The target is the H/ACA RNA-protein complex protein Gar1 from a Candidatus Bathyarchaeota archaeon.

Target sequence: MSSFFYPSFWCRDMSLKKIGQILHSGPGNKAIAKVDAPLNLGATVFDIRKKPIGVVLDVFGPVSSPYVEIEVKGRNPEKLVNYQIFAPSKSRHIKVKGRKK

Starting minibinder sequence: PNLTLKVSEKEFRGVKMKSYQFEYNENIWIKIRISKEGEKEIYDIYVLLIDKNNVIIIQLPAKKPIYSEKEAEEVAEEILEEVLKLLQ

Modelled complex:
């Protein structure tokens, strides 16, 4: 990741696109959002003013209608309900391996 | 009922997390996450009820510790049975 050219890749990855909306707060400073596509675990999500909201802890729900759980940092999740959320393009896809019993 | 299970593990800022995600169908999902921070275990249990026009998210308390995939499945099945009764 690091190189002599310094993180120009980081600048491209900070090009933010709208990815969904926060639907609900959860316990322990969590928020649940509906998103347009699954996000990478650990990805940072941002508000419309490009301020960070938190990081993706988990992804669940149907492939056609995924939901993400966000650990909110330094903000009250209850006040974030209905916020549009944004992420860099690189964080929009994750591989999920399922087990069926 | 057939629950499709996806398991993930991760560590984030010293907190170890294990998540069990159960799908009954596109409308009913159950998520159990266990987070360990030192000796403390924190349980986050969610039921996601999806209608074409609405989403309902229900947070449930843990009633007992969960140490295995089998135990997580048993808890999810109990939750699902109660959810299905409520939807009748």
């Amino acid at each position: 990741m690091s190189s002599f050219f310094y993180p120009s890749f980081w600048c491209r990855d900070m090009s933010l696109k709208k990815i969904g909306q926060i639907l609900h707060s959860g316990p322990g400073n969590k928020a649940i959002a509906k998103v347009d596509a699954p996000l990478n675990l650990g990805a940072t999500v941002f508000d419309i003013r490009k301020k960070p909201i938190g990081v993706v802890l988990d992804v669940f729900g149907p492939v056609s209608s995924p939901y993400v759980e966000i650990e909110v940092k330094g903000r009250n999740p209850e006040k974030l309900v209905n916020y549009q959320i944004f992420a860099p393009s690189k964080s929009r896809h994750i591989k999920v391996k399922g087990r069926k019993k | 009922p057939n629950l499709t299970l996806k398991v993930s593990e991760k560590e984030f800022r010293g907190v170890k997390m294990k998540s069990y995600q159960f799908e009954y169908n596109e409308n009913i999902w159950i998520k159990i996450r266990i987070s360990k921070e030192g000796e403390k275990e924190i349980y986050d249990i969610y039921v996601l009820l999806i209608d074409k026009n609405n989403v309902i998210i229900i947070q449930l308390p843990a009633k007992k510790p969960i140490y295995s995939e089998k135990e997580a499945e048993e808890v999810a099945e109990e939750i699902l049975e109660e959810v299905l009764k409520l939807l009748q």

All structures and outcomes here are computed predictions, and none has been tested by experiment.

## Round 1

Problem: What does L48F/I57L, in binder strands 4 and 5, do to the starting design?

Solution: The pair is predicted to be neutral, so the starting design remains the parent sequence. Both positions stay hydrophobic, and neither design docks reliably enough for contacts to be compared.

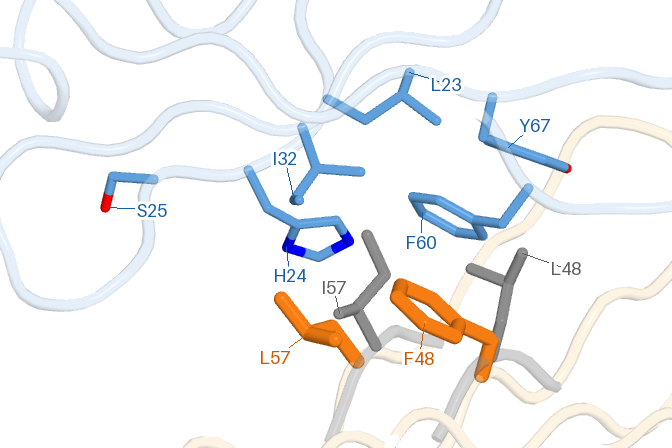
L48F/I57L is shown near target L23, H24, I32, F60 and Y67, with old side chains gray, new ones orange and target residues blue. Here and below, any dashes link polar atoms that lie close in one sampled model; a bond that most other predictions lack is treated as absent in the text.

## Round 2

Problem: How does L48F/E73K fare, combining the strand 4 phenylalanine with a charge reversal in the binder's helix?

Solution: It is predicted to be harmful and is dropped. With the binding mode still uncertain, no contact explains the decline.

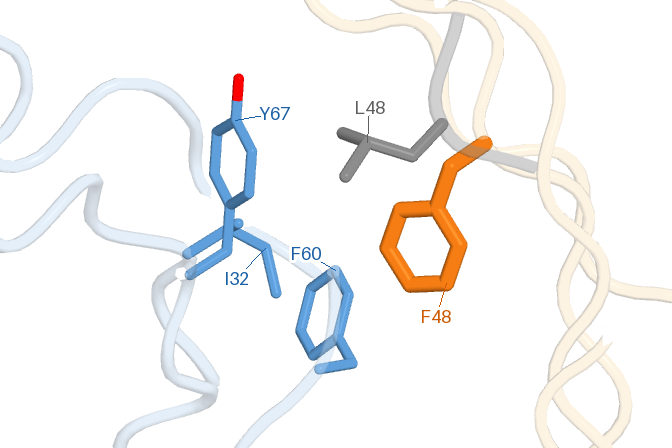
L48F is shown with target I32, F60 and Y67.

## Round 3

Problem: What follows from L3I, in a loop near the binder's N-terminus?

Solution: Affinity is expected to stay about the same, and the parent sequence stands. Moving the branch point of this aliphatic side chain leaves the binder without a dependable placement.

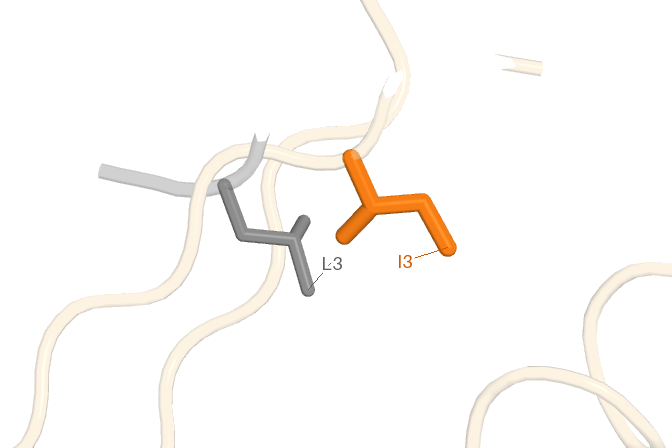
L3I is shown with no target residue close enough to draw.

## Round 4

Problem: What happens with K31Y, in binder strand 3?

Solution: This mutation is expected to enhance affinity greatly, and it enters the parent sequence. A well-defined complex now appears, in which binder Y31 hydrogen-bonds to target D58 and rests against D58 and F60. Tyrosine probably suits this spot because it offers both a hydroxyl for the acid and a ring for the neighbouring phenylalanine, a flat surface that lysine lacks.

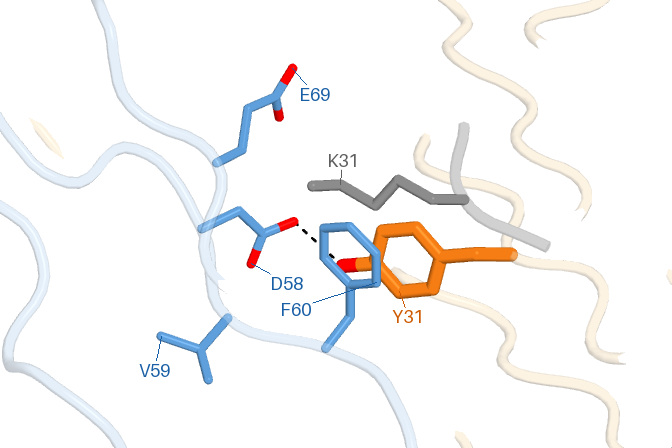
K31Y is shown with target D58, V59, F60 and E69.

## Round 5

Problem: How does the design respond to W29Y, also in strand 3?

Solution: The change is predicted to be beneficial and is carried forward. Tryptophan covers target G61 and P62, whereas tyrosine meets only P62. Elsewhere, binder I57 reaches target L23, binder Q59 stops packing against target P27, and binder D44 forms a salt bridge with target K30 while approaching the like-charged E69. The smaller ring may let the sheet settle more favorably.

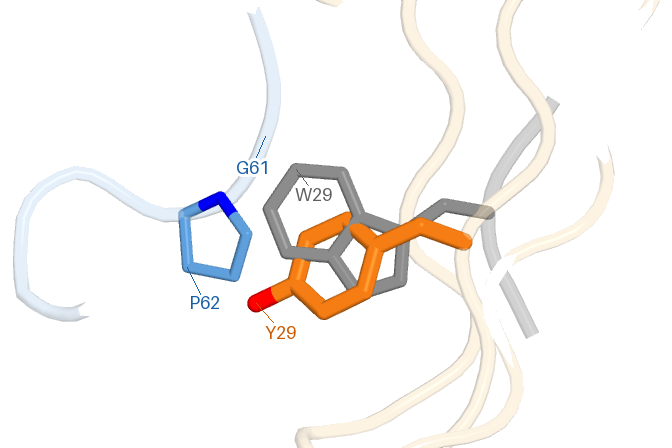
W29Y is shown beside target G61 and P62.

## Round 6

Problem: What is the effect of K10G, in binder strand 1?

Solution: It is expected to reduce affinity sharply and is discarded. Binder K10 lies against target L41, forms a salt bridge with D58 and hydrogen-bonds to the V59 backbone. With glycine, the model no longer places the binder reliably, probably because those links are gone and perhaps because the strand loosens.

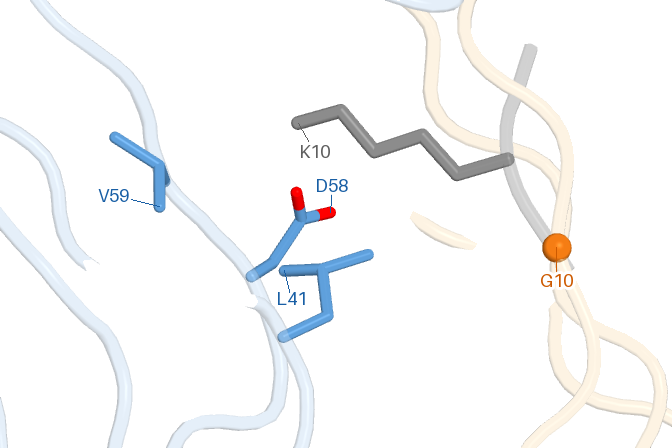
K10G is shown with target L41, D58 and V59.

## Round 7

Problem: What does Y31N/R33Y do in binder strand 3?

Solution: The pair is predicted to be highly deleterious and is not kept. In the parent sequence, Y31 engages target D58 and F60, while R33 forms salt bridges with target D58 and E69 despite the nearby positive K30. The variant has no settled binding mode. Losing either the ring at 31 or the charge at 33 could be responsible.

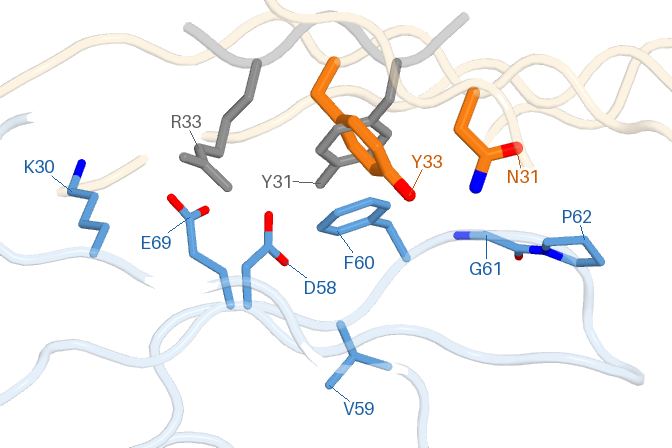
Y31N/R33Y is laid onto the earlier pose, near target K30, D58, F60 and E69.

## Round 8

Problem: How does Y29S/L48F, in strands 3 and 4, compare with the parent sequence?

Solution: It is predicted to be very harmful, so neither mutation stays. Binder S29 only grazes target P62, where tyrosine makes full contact. Binder position 48 keeps target F60 but trades Y67 for I32, and binder Y46 loses its own contact with I32. A poorly covered proline or crowding by phenylalanine could each contribute.

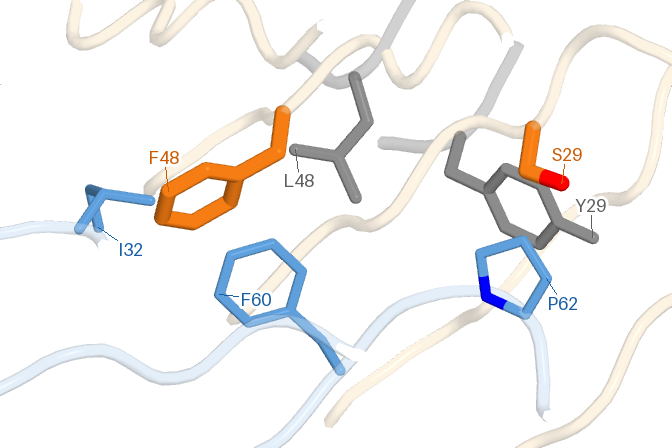
Y29S/L48F is shown near target I32, F60 and P62, with the old binder laid onto the new pose.

## Round 9

Problem: What comes of M17F/I57T, in binder strands 2 and 5?

Solution: Together they are expected to reduce affinity greatly, and both are dropped. Binder M17 merely brushes target L41 and L57, while F17 presses against D58. Binder I57 nestles among target L23, H24 and I32, but the smaller, polar T57 only skims H24, S25 and P27. The binder shifts, and its R33 loses the salt bridge to target D58. Either mutation may drive this.

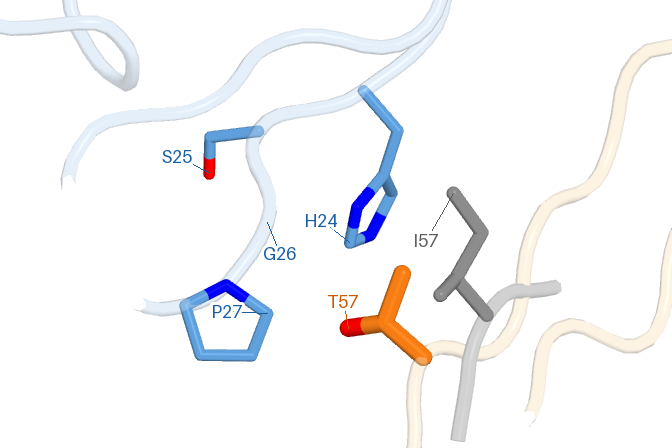
I57T is shown near target H24 to P27, with the old binder overlaid on the new pose.

## Round 10

Problem: What is predicted for F12Y/Q59P, in binder strands 1 and 5?

Solution: The combination is predicted to be strongly deleterious and is set aside. Binder Y12 retains phenylalanine's contacts with target L41, G42 and L57. Binder P59 replaces a hydrogen bond to target H24 with packing against H24 and P27, and binder K10 loses its bond to the target V59 backbone. Proline may distort the strand, though an effect of the added hydroxyl cannot be excluded.

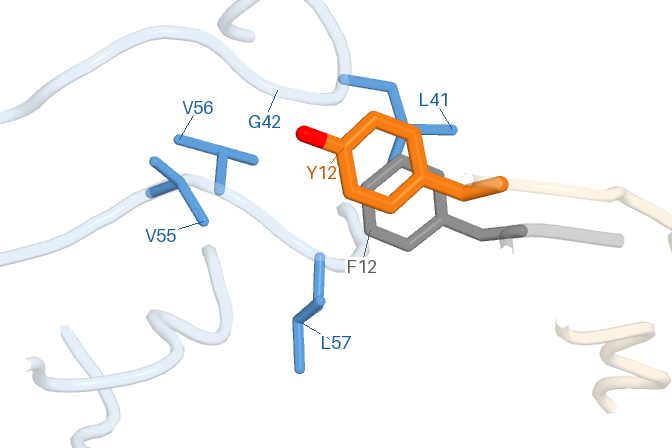
F12Y is shown with target L41, G42 and L57.

## Round 11

Problem: How does Q21I, in binder strand 2, affect the design?

Solution: Isoleucine is predicted to be very harmful here and is not adopted. Binder Q21 touches target G61 and hydrogen-bonds to its backbone. The isoleucine side chain cannot make that bond and lies against target D58 and F60 instead. The binder moves, taking its K10 and F12 off target L41, which suggests that glutamine helps set the alignment.

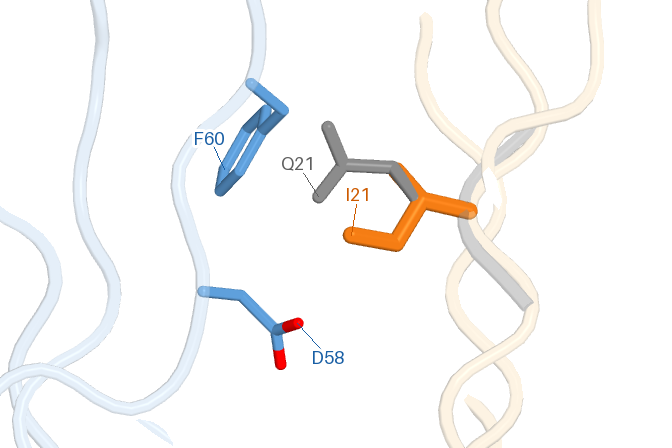
Q21I is shown near target D58 and F60, with the old binder laid onto the new pose.

## Round 12

Problem: What does Y29F do in binder strand 3?

Solution: It is predicted to be harmless but offers no clear gain, so the parent sequence keeps Y29. Both rings sit against target P62, implying that the hydroxyl matters little.

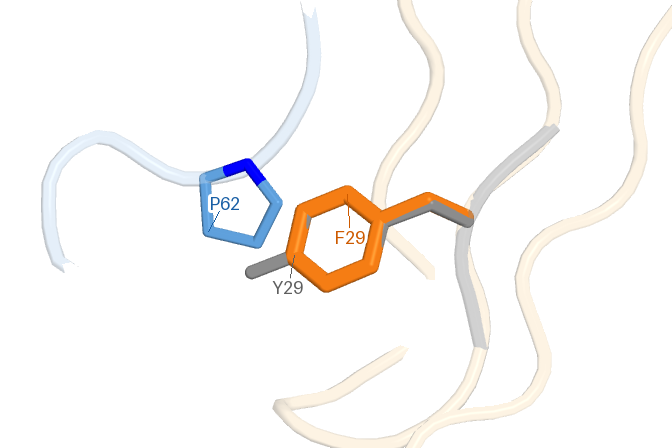
Y29F is shown beside target P62.

## Round 13

Problem: What results from Q21K, in binder strand 2?

Solution: Lysine is expected to reduce affinity substantially, and Q21 stays. Binder K21 gives up the bond to the target G61 backbone for a salt bridge with D58. Meanwhile, binder K10 loses its bond to target V59, and binder F12 leaves target L41 and G42. Since D58 already pairs with binder K10 and R33 in the parent sequence, another cation may simply compete with them.

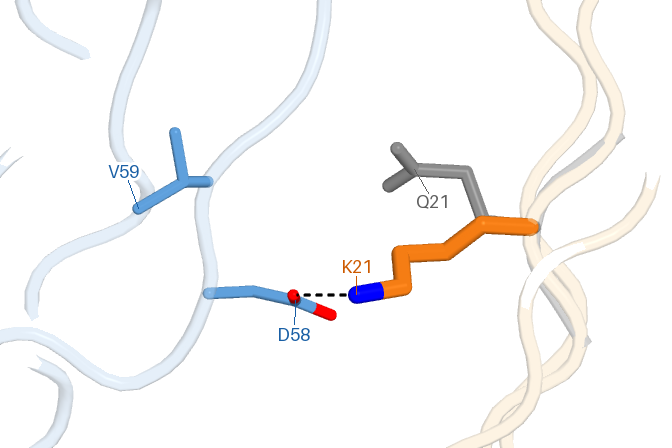
Q21K is shown near target D58 and V59, with the old binder overlaid on the new pose.

## Round 14

Problem: How does Y31L, in binder strand 3, perform?

Solution: The mutation is predicted to be severely deleterious and is discarded. Leucine still meets target F60 but cannot reproduce tyrosine's hydrogen bond to D58. The binder repositions, and its R13 loses a salt bridge with target E71. Hydrophobic contact alone appears insufficient at this position.

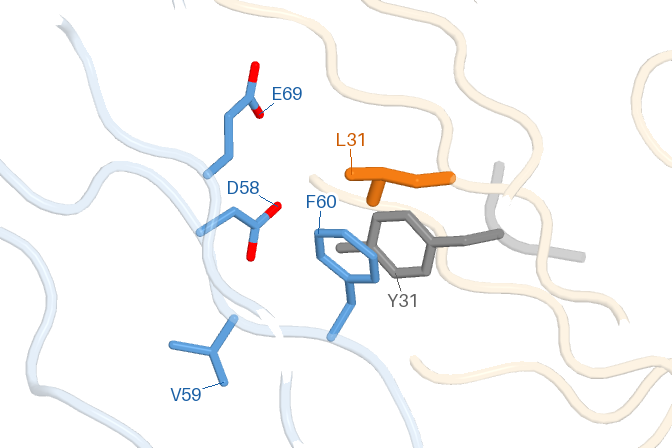
Y31L is shown with target D58, V59, F60 and E69.

## Round 15

Problem: What is the outcome of Y31G/R33E, in the same strand?

Solution: This pair is expected to reduce affinity drastically, leaving the parent sequence unchanged. No trustworthy docking remains. Glycine removes the side chain that meets target D58 and F60, and glutamate puts a negative charge where arginine pairs with target D58 and E69. Both lost packing and repulsion are plausible causes.

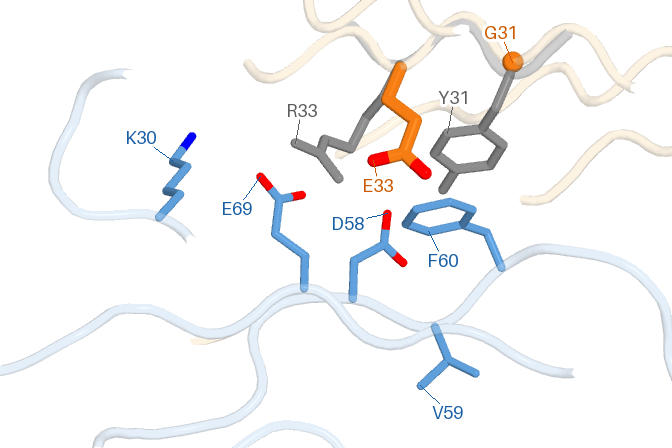
Y31G/R33E is laid onto the earlier pose, near target K30, D58, F60 and E69.

## Round 16

Problem: What happens with Y46I/Q59I, in binder strands 4 and 5?

Solution: The pair is predicted to be helpful and joins the parent sequence. Binder position 46 keeps target I32 and exchanges its packing and hydrogen bond with E69 for contact with F60. Binder I59 lies against target H24 and P27 in place of glutamine's hydrogen bond to H24, which now bonds to the binder's I57 backbone. Added nonpolar contact seems to outweigh the losses, including the salt bridge from binder D44 to target K30, but neither mutation can be credited alone.

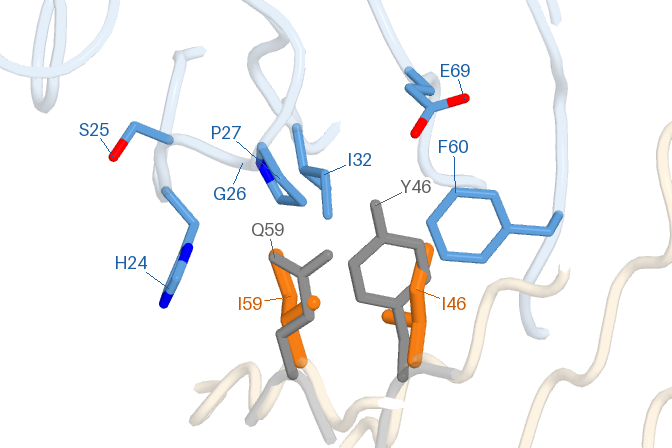
Y46I/Q59I is shown with target H24, P27, I32, F60 and E69.

## Round 17

Problem: What does K10D, in strand 1, do to the updated parent sequence?

Solution: It is predicted to be highly harmful, and K10 is retained. Lysine's links to target L41, D58 and V59 give way to glancing contact with L41 and R99. Aspartate is probably too short to replace it, and its charge would tend to repel D58.

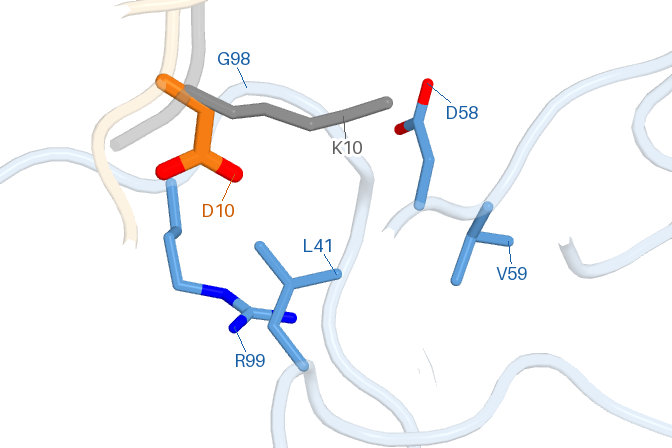
K10D is shown with target L41, D58, V59 and R99.

## Round 18

Problem: How does Q21Y, in binder strand 2, fare?

Solution: Tyrosine is expected to reduce affinity and is not kept. It preserves glutamine's packing and backbone hydrogen bond at target G61 and adds contact with P62, while binder I50 reaches target Y67. These contacts do not explain the decline.

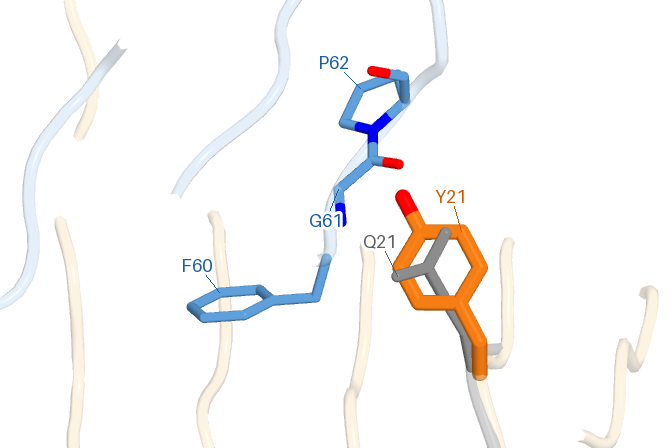
Q21Y is shown with target F60, G61 and P62.

## The resulting design

The best design carries W29Y/K31Y/Y46I/Q59I and is predicted to bind far better than the start, through a confidently modelled interface.

Final sequence: PNLTLKVSEKEFRGVKMKSYQFEYNENIYIYIRISKEGEKEIYDIIVLLIDKNNVIIIILPAKKPIYSEKEAEEVAEEILEEVLKLLQ

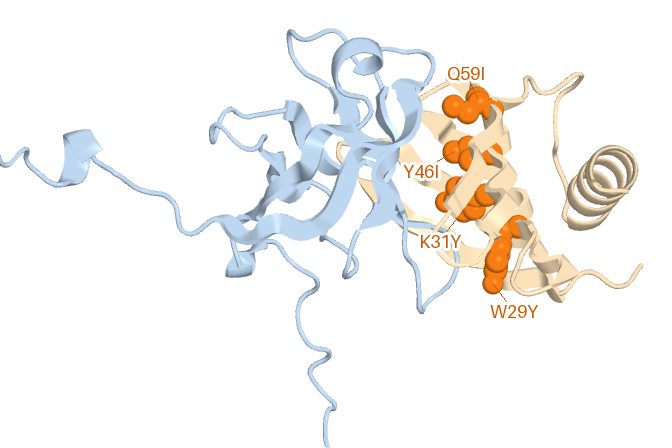
The final complex is shown with the target pale blue, the binder pale orange and the side chains that differ from the start as orange spheres.

The predictions favor a binder sheet that surrounds target D58 with complementary groups. Binder position 31 is best served by tyrosine, which bonds to D58 while covering F60. Long, positive side chains accompany it: binder K10 links target D58 with L41 and the V59 backbone, and binder R33 spans target D58 and E69, although R33 is never varied alone. At the target's G61 and P62 loop, the models prefer glutamine at binder position 21 and a single aromatic ring, tyrosine or phenylalanine, at 29.

Around this centre, the favored design is largely nonpolar. Binder F12 covers target L41, G42 and L57, binder I46 and L48 cover target I32, F60 and Y67, and binder I57 and I59 meet target L23, H24 and P27. Evidence for these choices comes from paired mutations and is less direct. The predictions argue against removing or reversing the binder's positive charges near target D58, adding a lysine at binder position 21, or replacing the hydrogen-bonding side chains at 21 and 31 with purely aliphatic ones.